The target, a DUF736 domain-containing protein from Sphingomonadaceae: MNQITIGTFRRDNGSWKGRIQTLGLDAPLYLAEVDPRENEGKCPDMRVYLGDSADGLPIGEARHRPGGPGGFHIAVRIDGPLFPRPIDAMLLTAGHGDVHYLVWNRTPEPASGG

The starting design, a helical minibinder of 64 residues: HLTKKQRREVRFALRYAKDDVRAYKIMLNMPEFASQFSEKEKAEIRRLLAANQRRVKALIRMLQ

The site spans several strands of the target and their adjoining loops. The strands carry a basic patch (Arg63, Arg65, Arg77), His73 and a largely hydrophobic surface (Met90, Leu92, Tyr101, Val103). The loops include a glycine-rich stretch from Pro66 to Phe72 and a short one from Thr93 to Gly95.

All structures and binding effects described here are computed by a model, and none is measured at the bench. Each round is compared with the reference, meaning the best design so far.

What does Arg22Lys, in the binder's first helix, do to the starting design?

Prediction: The chance of binding is about the same, by the model. One long, positive side chain replaces another, and neither design can be placed reliably on the target, so there are no contacts to compare. The starting design remains the reference.

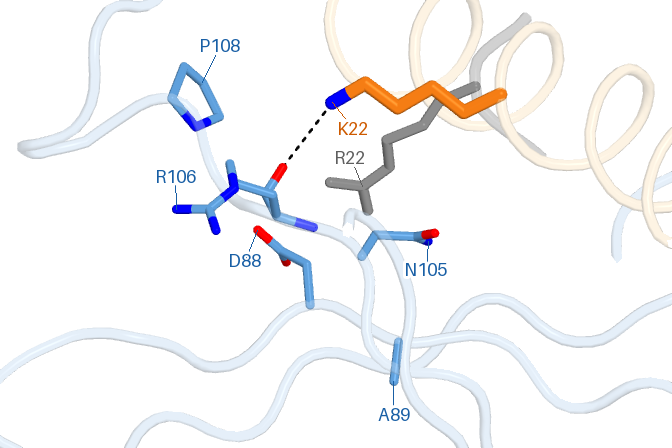
Arg22Lys, with the old side chain in gray, the new one in orange, and target residues including Asp88 and Asn105 in blue. Here and below, any dashes link polar atoms that lie close in one sampled model; only those that persist from model to model count as bonds in the text.

How does Met27Arg, further along that helix, fare?

Prediction: It makes a far better predicted binder. The design now takes a defined position, in which Arg27 hydrogen bonds to the backbone of target Gly70, Phe72 and Thr93 and rests against Gly70 and Leu92. Loops often leave backbone carbonyls exposed, and arginine probably anchors the helix by donating hydrogen bonds that methionine's side chain cannot. This variant becomes the reference.

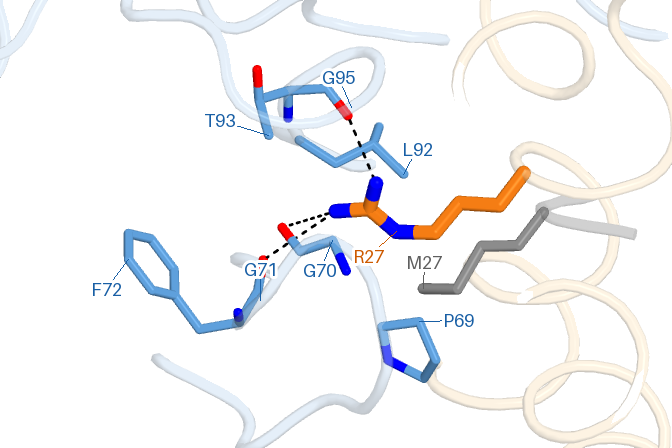
Met27Arg with target Gly70, Phe72, Leu92 and Thr93.

What follows from Tyr16Asp/Arg22Met, both in the first helix?

Prediction: The pair is predicted to boost binding. Where Tyr16 only lies against target Arg63 and Arg65, Asp16 forms salt bridges with them. Met22 touches target Met90 and Asn105, as Arg22 does. Elsewhere, binder Phe12 reaches target Cys43 and binder Asp19 reaches Met90, while Arg27 trades its links to target Gly70, Leu92 and Thr93 for a backbone bond to Gly71. Charge pairing is a plausible source of the gain, although neither substitution is tested alone. Both are carried into the new reference.

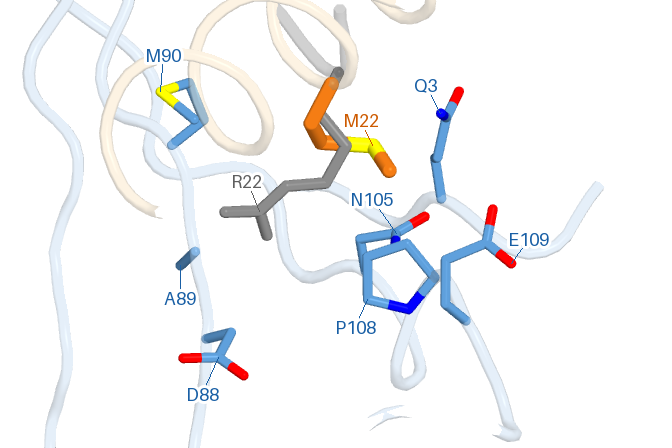
Arg22Met with target residues including Met90 and Asn105.

What happens with Phe33Leu, in the second helix?

Prediction: The design is less likely to bind, by the model. Phe33 spreads across target Leu92, Thr93, Ala94, Tyr101 and Val103, whereas leucine reaches only Ala94. Binder Arg27 also loses its bond to target Phe72. Hydrophobic character alone seems insufficient here, as the patch appears to need the breadth of a ring. Phe33 stays.

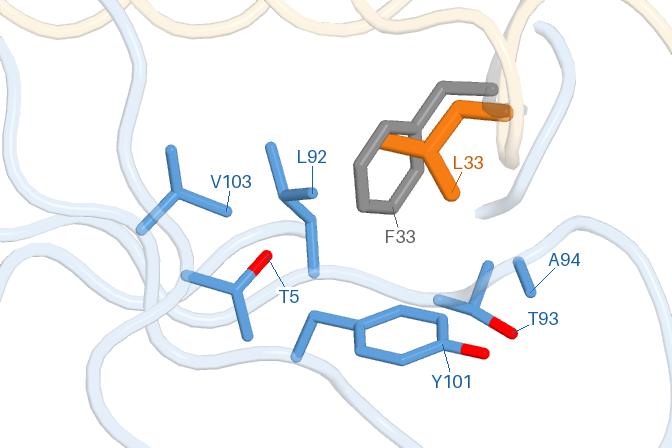
Phe33Leu beside target Leu92, Ala94, Tyr101 and Val103.

How does Asp20Thr/Glu41Ile, in the first and third helices, compare with the reference?

Prediction: Modelled binding is greatly diminished. In the reference, Asp20 forms a salt bridge with target Arg65 and a hydrogen bond with His73, and Glu41 lies against target Pro69. The variant has no dependable placement at all. Losing the charge at position 20 is a likely cause, but the round cannot separate the two substitutions, and neither is kept.

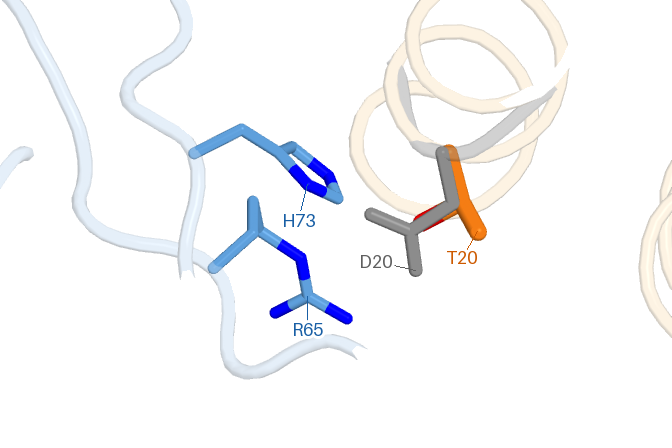
Asp20Thr, with the variant laid onto the reference's pose, beside target Arg65 and His73.

What is the effect of Asp16Glu?

Prediction: This is a comparable predicted binder. Glutamate, longer by one methylene, keeps the salt bridge and packing with target Arg65 but gives up the bridge to Arg63. An acid paired with Arg65 may be enough at this position. The reference retains Asp16.

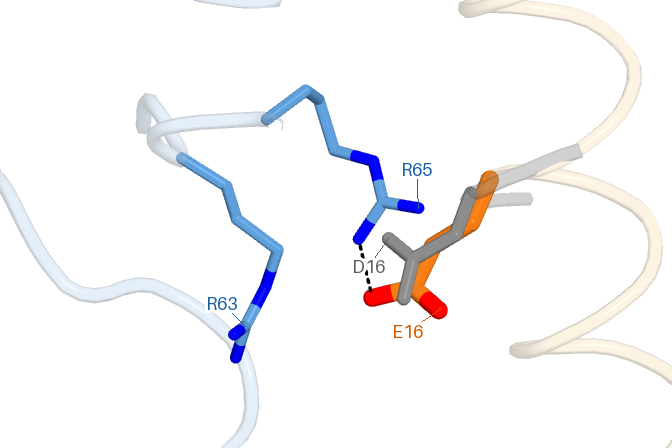
Asp16Glu with target Arg63 and Arg65.

Where does Arg27Gln/Asn29Met, late in the first helix, leave the design?

Prediction: It leaves a poorer predicted binder. Arg27 bonds to target His73 and the backbone of Gly71 and Phe72. Gln27 instead bonds to the Thr93 backbone and touches Pro69 and Leu92. Met29 loses the contact Asn29 makes with target Met1, and binder Phe37 and Glu44 come away from the glycine-rich loop. The shorter, neutral glutamine may hold that loop less well, though Met29 could share the responsibility. Both substitutions are dropped.

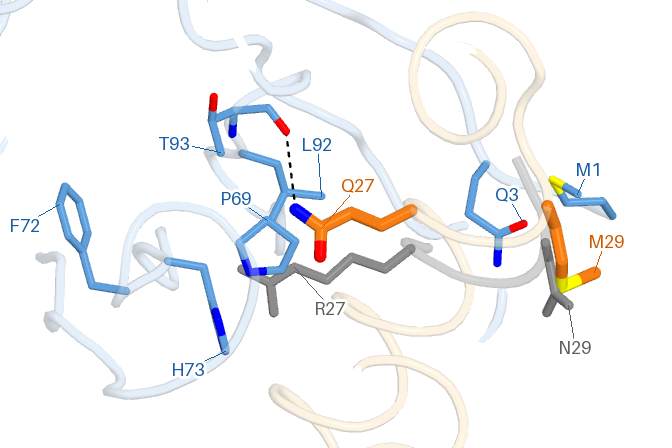
Arg27Gln/Asn29Met with target Met1, Pro69, His73, Leu92 and Thr93.

What about Phe12Asp, earlier in the same helix?

Prediction: Expected binding holds steady. Phe12 leans on target Cys43, while aspartate finds no lasting partner, which suggests that this contact contributes little. The reference is unchanged.

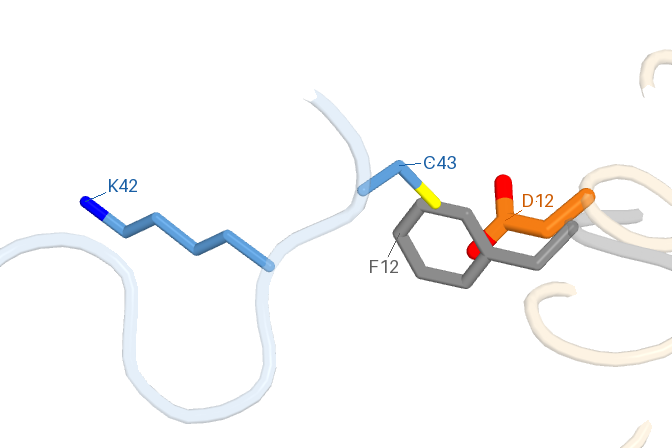
Phe12Asp near target Lys42 and Cys43.

How does the model respond to Asn29Trp/Phe37Lys?

Prediction: It finds the variant less likely to bind. Despite its size, Trp29 only grazes target Met1. Phe37, in the loop between the binder's second and third helices, lies over target Pro69 and Gly70, whereas Lys37 bonds to the backbone of target Ala94. Aromatic rings stack well on proline, and the new hydrogen bond may not repay that loss, although the two effects are not separated. Neither substitution goes forward.

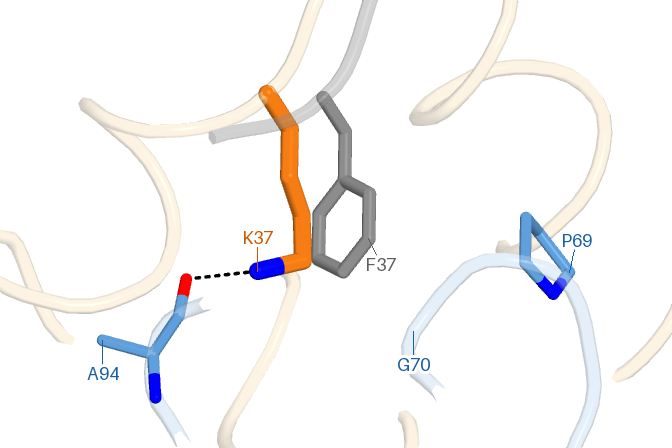
Phe37Lys with target Pro69, Gly70 and Ala94.

What comes of Arg15Asp/Phe37Tyr?

Prediction: These substitutions are predicted to diminish binding. Arg15, in the first helix, sits near the like charge of target Arg77, and Asp15 removes that repulsion without gaining a stable contact. Tyr37 still meets target Gly70 but no longer Pro69. As with lysine at 37, the loss of proline packing may matter, but Asp15 cannot be ruled out as a cause. The reference stands.

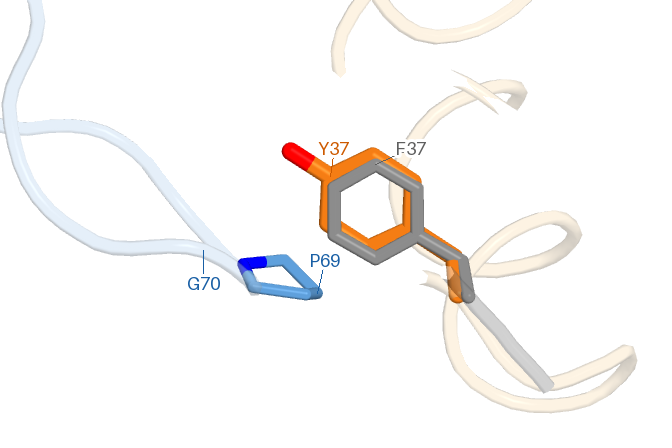
Phe37Tyr beside target Pro69 and Gly70.

What does Ala34Ser/Gln64Asn, in the second helix and at the C terminus, do?

Prediction: The variant is about as likely to bind as the reference, by the model. Neither position holds a consistent contact with the target before or after, so these mild changes presumably leave the interface alone. They are not adopted.

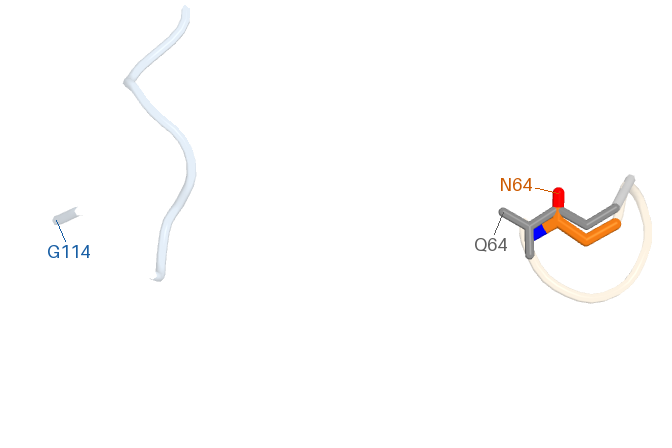
Gln64Asn with target Gly114.

How does Met22His/Arg27Tyr turn out?

Prediction: The result is a far poorer predicted binder. His22 hydrogen bonds to target Asn105 but lacks methionine's contact with Met90. Tyr27 rests on target Pro69 and Leu92 with none of arginine's hydrogen bonds. Binder Phe37 loses target Gly70, and binder Glu41 and Glu44 lose Pro69. A loosened hold on the glycine-rich loop may explain much of the drop, but this round alone cannot apportion it. The pair is set aside.

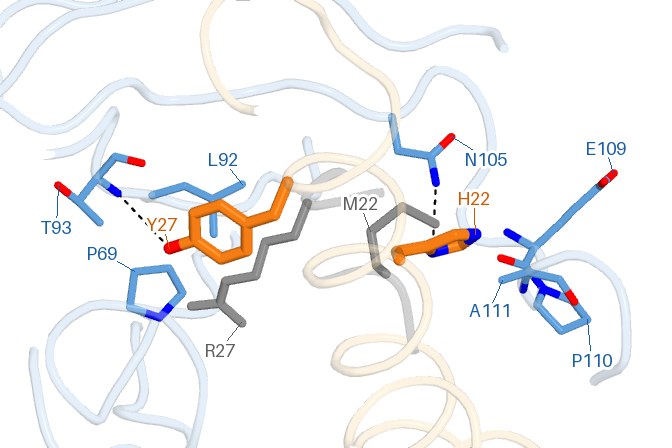
Met22His/Arg27Tyr with target Pro69, Leu92 and Asn105.

And Met22His by itself?

Prediction: Computed binding is essentially unchanged. Here histidine lies against target Met90 and Asn105, as methionine does. Binder Lys25 gains a salt bridge with target Glu109, while Arg27 loses its packing against target His73. Position 22 appears tolerant when the rest of the interface is in place. The reference keeps Met22.

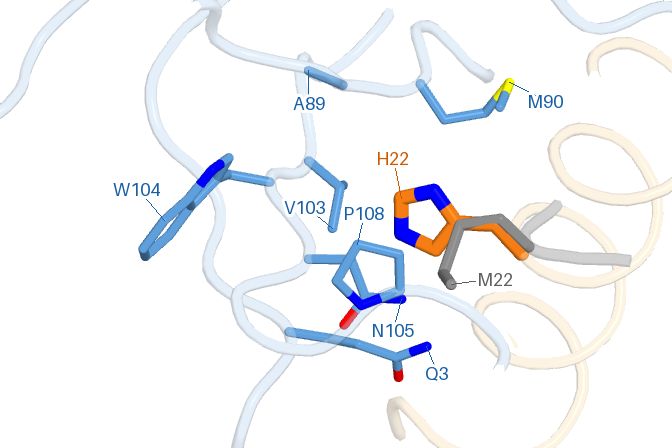
Met22His among target Met90, Val103 and Asn105.

What is the outcome of Lys25Arg/Arg27Lys, both in the first helix?

Prediction: The model sees little difference in the likelihood of binding. Either residue at 25 merely brushes target Gln3. Lys27 gives up target Phe72 and His73 but bonds to the backbone of Gly67, Pro69 and Gly71, and binder Tyr24 comes to rest on Gly67. Another long, positive donor seems able to hold the same loop through different bonds. The reference stays as it is.

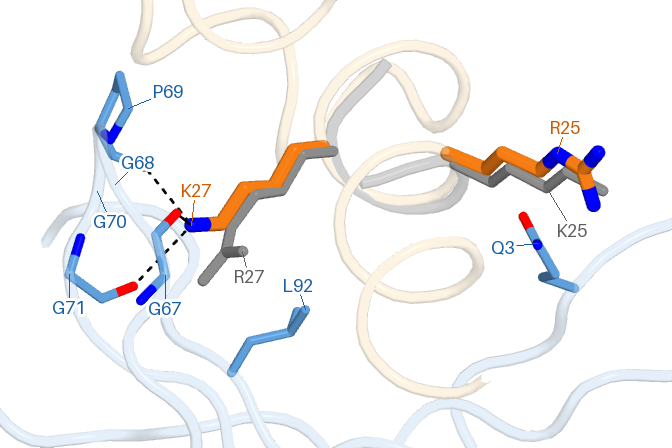
Lys25Arg/Arg27Lys with target Gln3 and the loop from Gly67 to Gly71.

And Arg27Tyr by itself?

Prediction: Binding is predicted to diminish, though less steeply than with Met22His alongside. Tyr27 touches target Pro69 and Leu92 and bonds to the Thr93 backbone, much like glutamine, leaving the bonds to Gly71, Phe72 and His73 unmade. Binder Phe37, Glu41 and Glu44 again lose contacts with the glycine-rich loop. This isolates a cost at position 27 and suggests that His22, tolerated alone, adds to it once arginine is gone. Arg27 is retained.

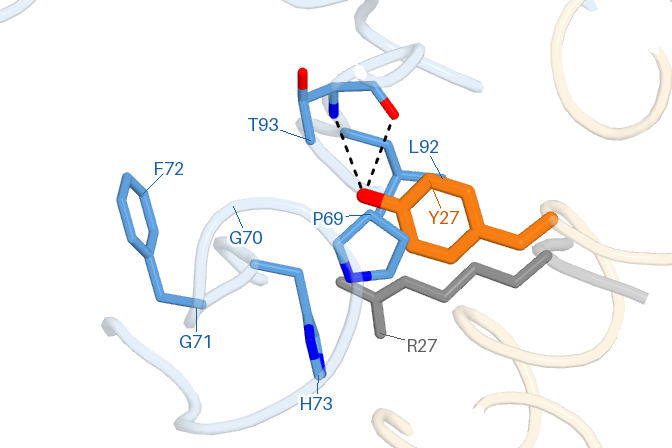
Arg27Tyr with target Pro69 to His73, Leu92 and Thr93.

What happens with Asp16Trp/Lys25Tyr?

Prediction: The design becomes much less likely to bind, by the model. Trp16 lies against target Arg63 and Arg65 but cannot form salt bridges, and Tyr25 settles on target Gln3. Binder Phe12 and Ile26 lose target Cys43 and Met90, respectively. Together with the earlier tyrosine at 16, this suggests that the basic patch prefers an acid to an aromatic ring, although Tyr25 may contribute to the drop. Neither substitution is kept.

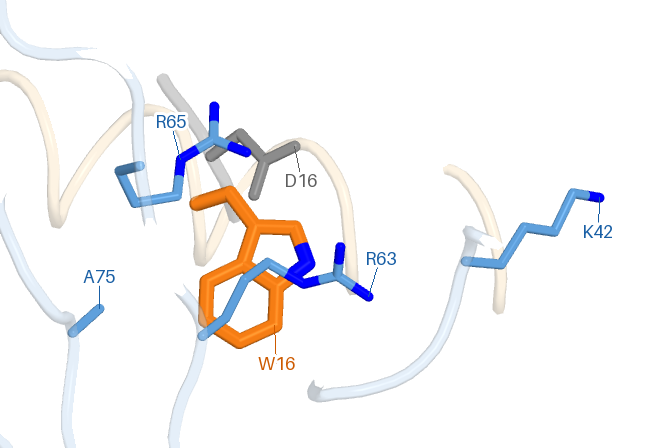
Asp16Trp with target Lys42, Arg63, Arg65 and Ala75.

How does Asp16Glu/Phe33Gln compare?

Prediction: It is a poorer predicted binder than the reference. Glu16 again pairs with target Arg65. Gln33 touches target Leu92 and bonds to the Thr93 backbone but leaves Ala94, Tyr101 and Val103. Binder Asp19 and Ile26 also lose target Met90, and Arg27 loses its bond to target His73. Since Asp16Glu alone changes little, the missing ring at 33 is the probable cause. The variant is not carried forward.

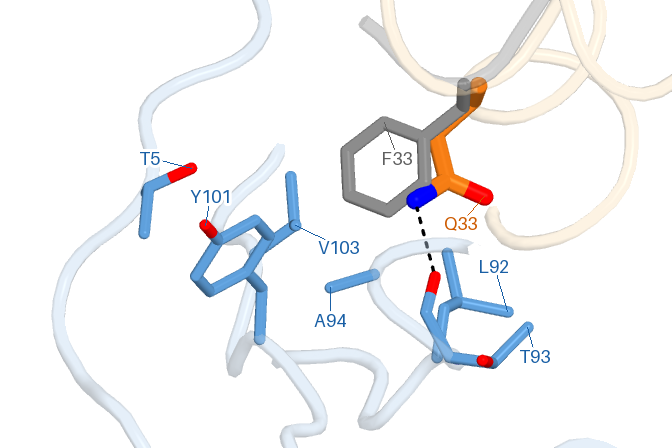
Phe33Gln beside target Leu92, Thr93, Tyr101 and Val103.

The best design overall comes from the third round. It carries Tyr16Asp/Arg22Met/Met27Arg and is a far better predicted binder than the start, with a confidently modelled interface.

Its sequence: HLTKKQRREVRFALRDAKDDVMAYKIRLNMPEFASQFSEKEKAEIRRLLAANQRRVKALIRMLQ

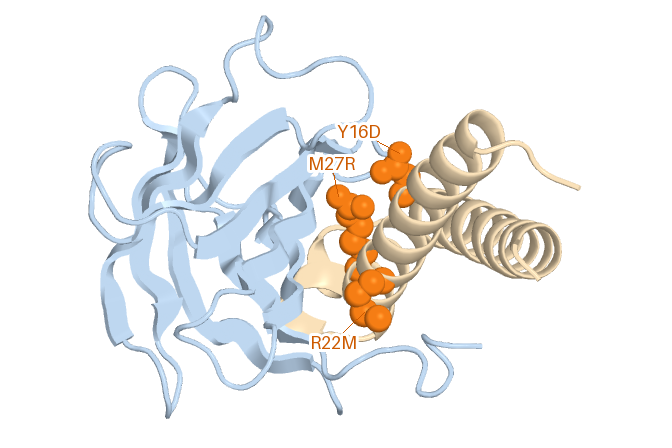
The whole final complex, with the target in pale blue, the binder in pale orange and the side chains of Tyr16Asp/Arg22Met/Met27Arg as orange spheres.

What does this target want from a binder?

The predictions most clearly favor a long, positive hydrogen bond donor at binder position 27, reaching the backbone of the target's glycine-rich loop. Arginine serves, and lysine, tried alongside Arg25, does about as well. Facing target Arg63 and Arg65, they favor acids: aspartate or glutamate at binder position 16, and probably aspartate at 20. They also favor phenylalanine at 33, covering the target surface around Leu92, Tyr101 and Val103, and probably at 37, against target Pro69. The case for acids at 16 and 20 and for Phe37 rests on paired substitutions, so it is less certain.

Binder Ile26 also lies on the hydrophobic surface, but is never varied. Position 22 accepts methionine or histidine while Arg27 is present, and positions 12, 34 and 64 tolerate the changes tried. The model counsels against methionine, glutamine or tyrosine at 27, aromatic rings at 16, leucine or glutamine at 33, and changes that remove the acid at 20 or draw residue 37 away from the target's Pro69.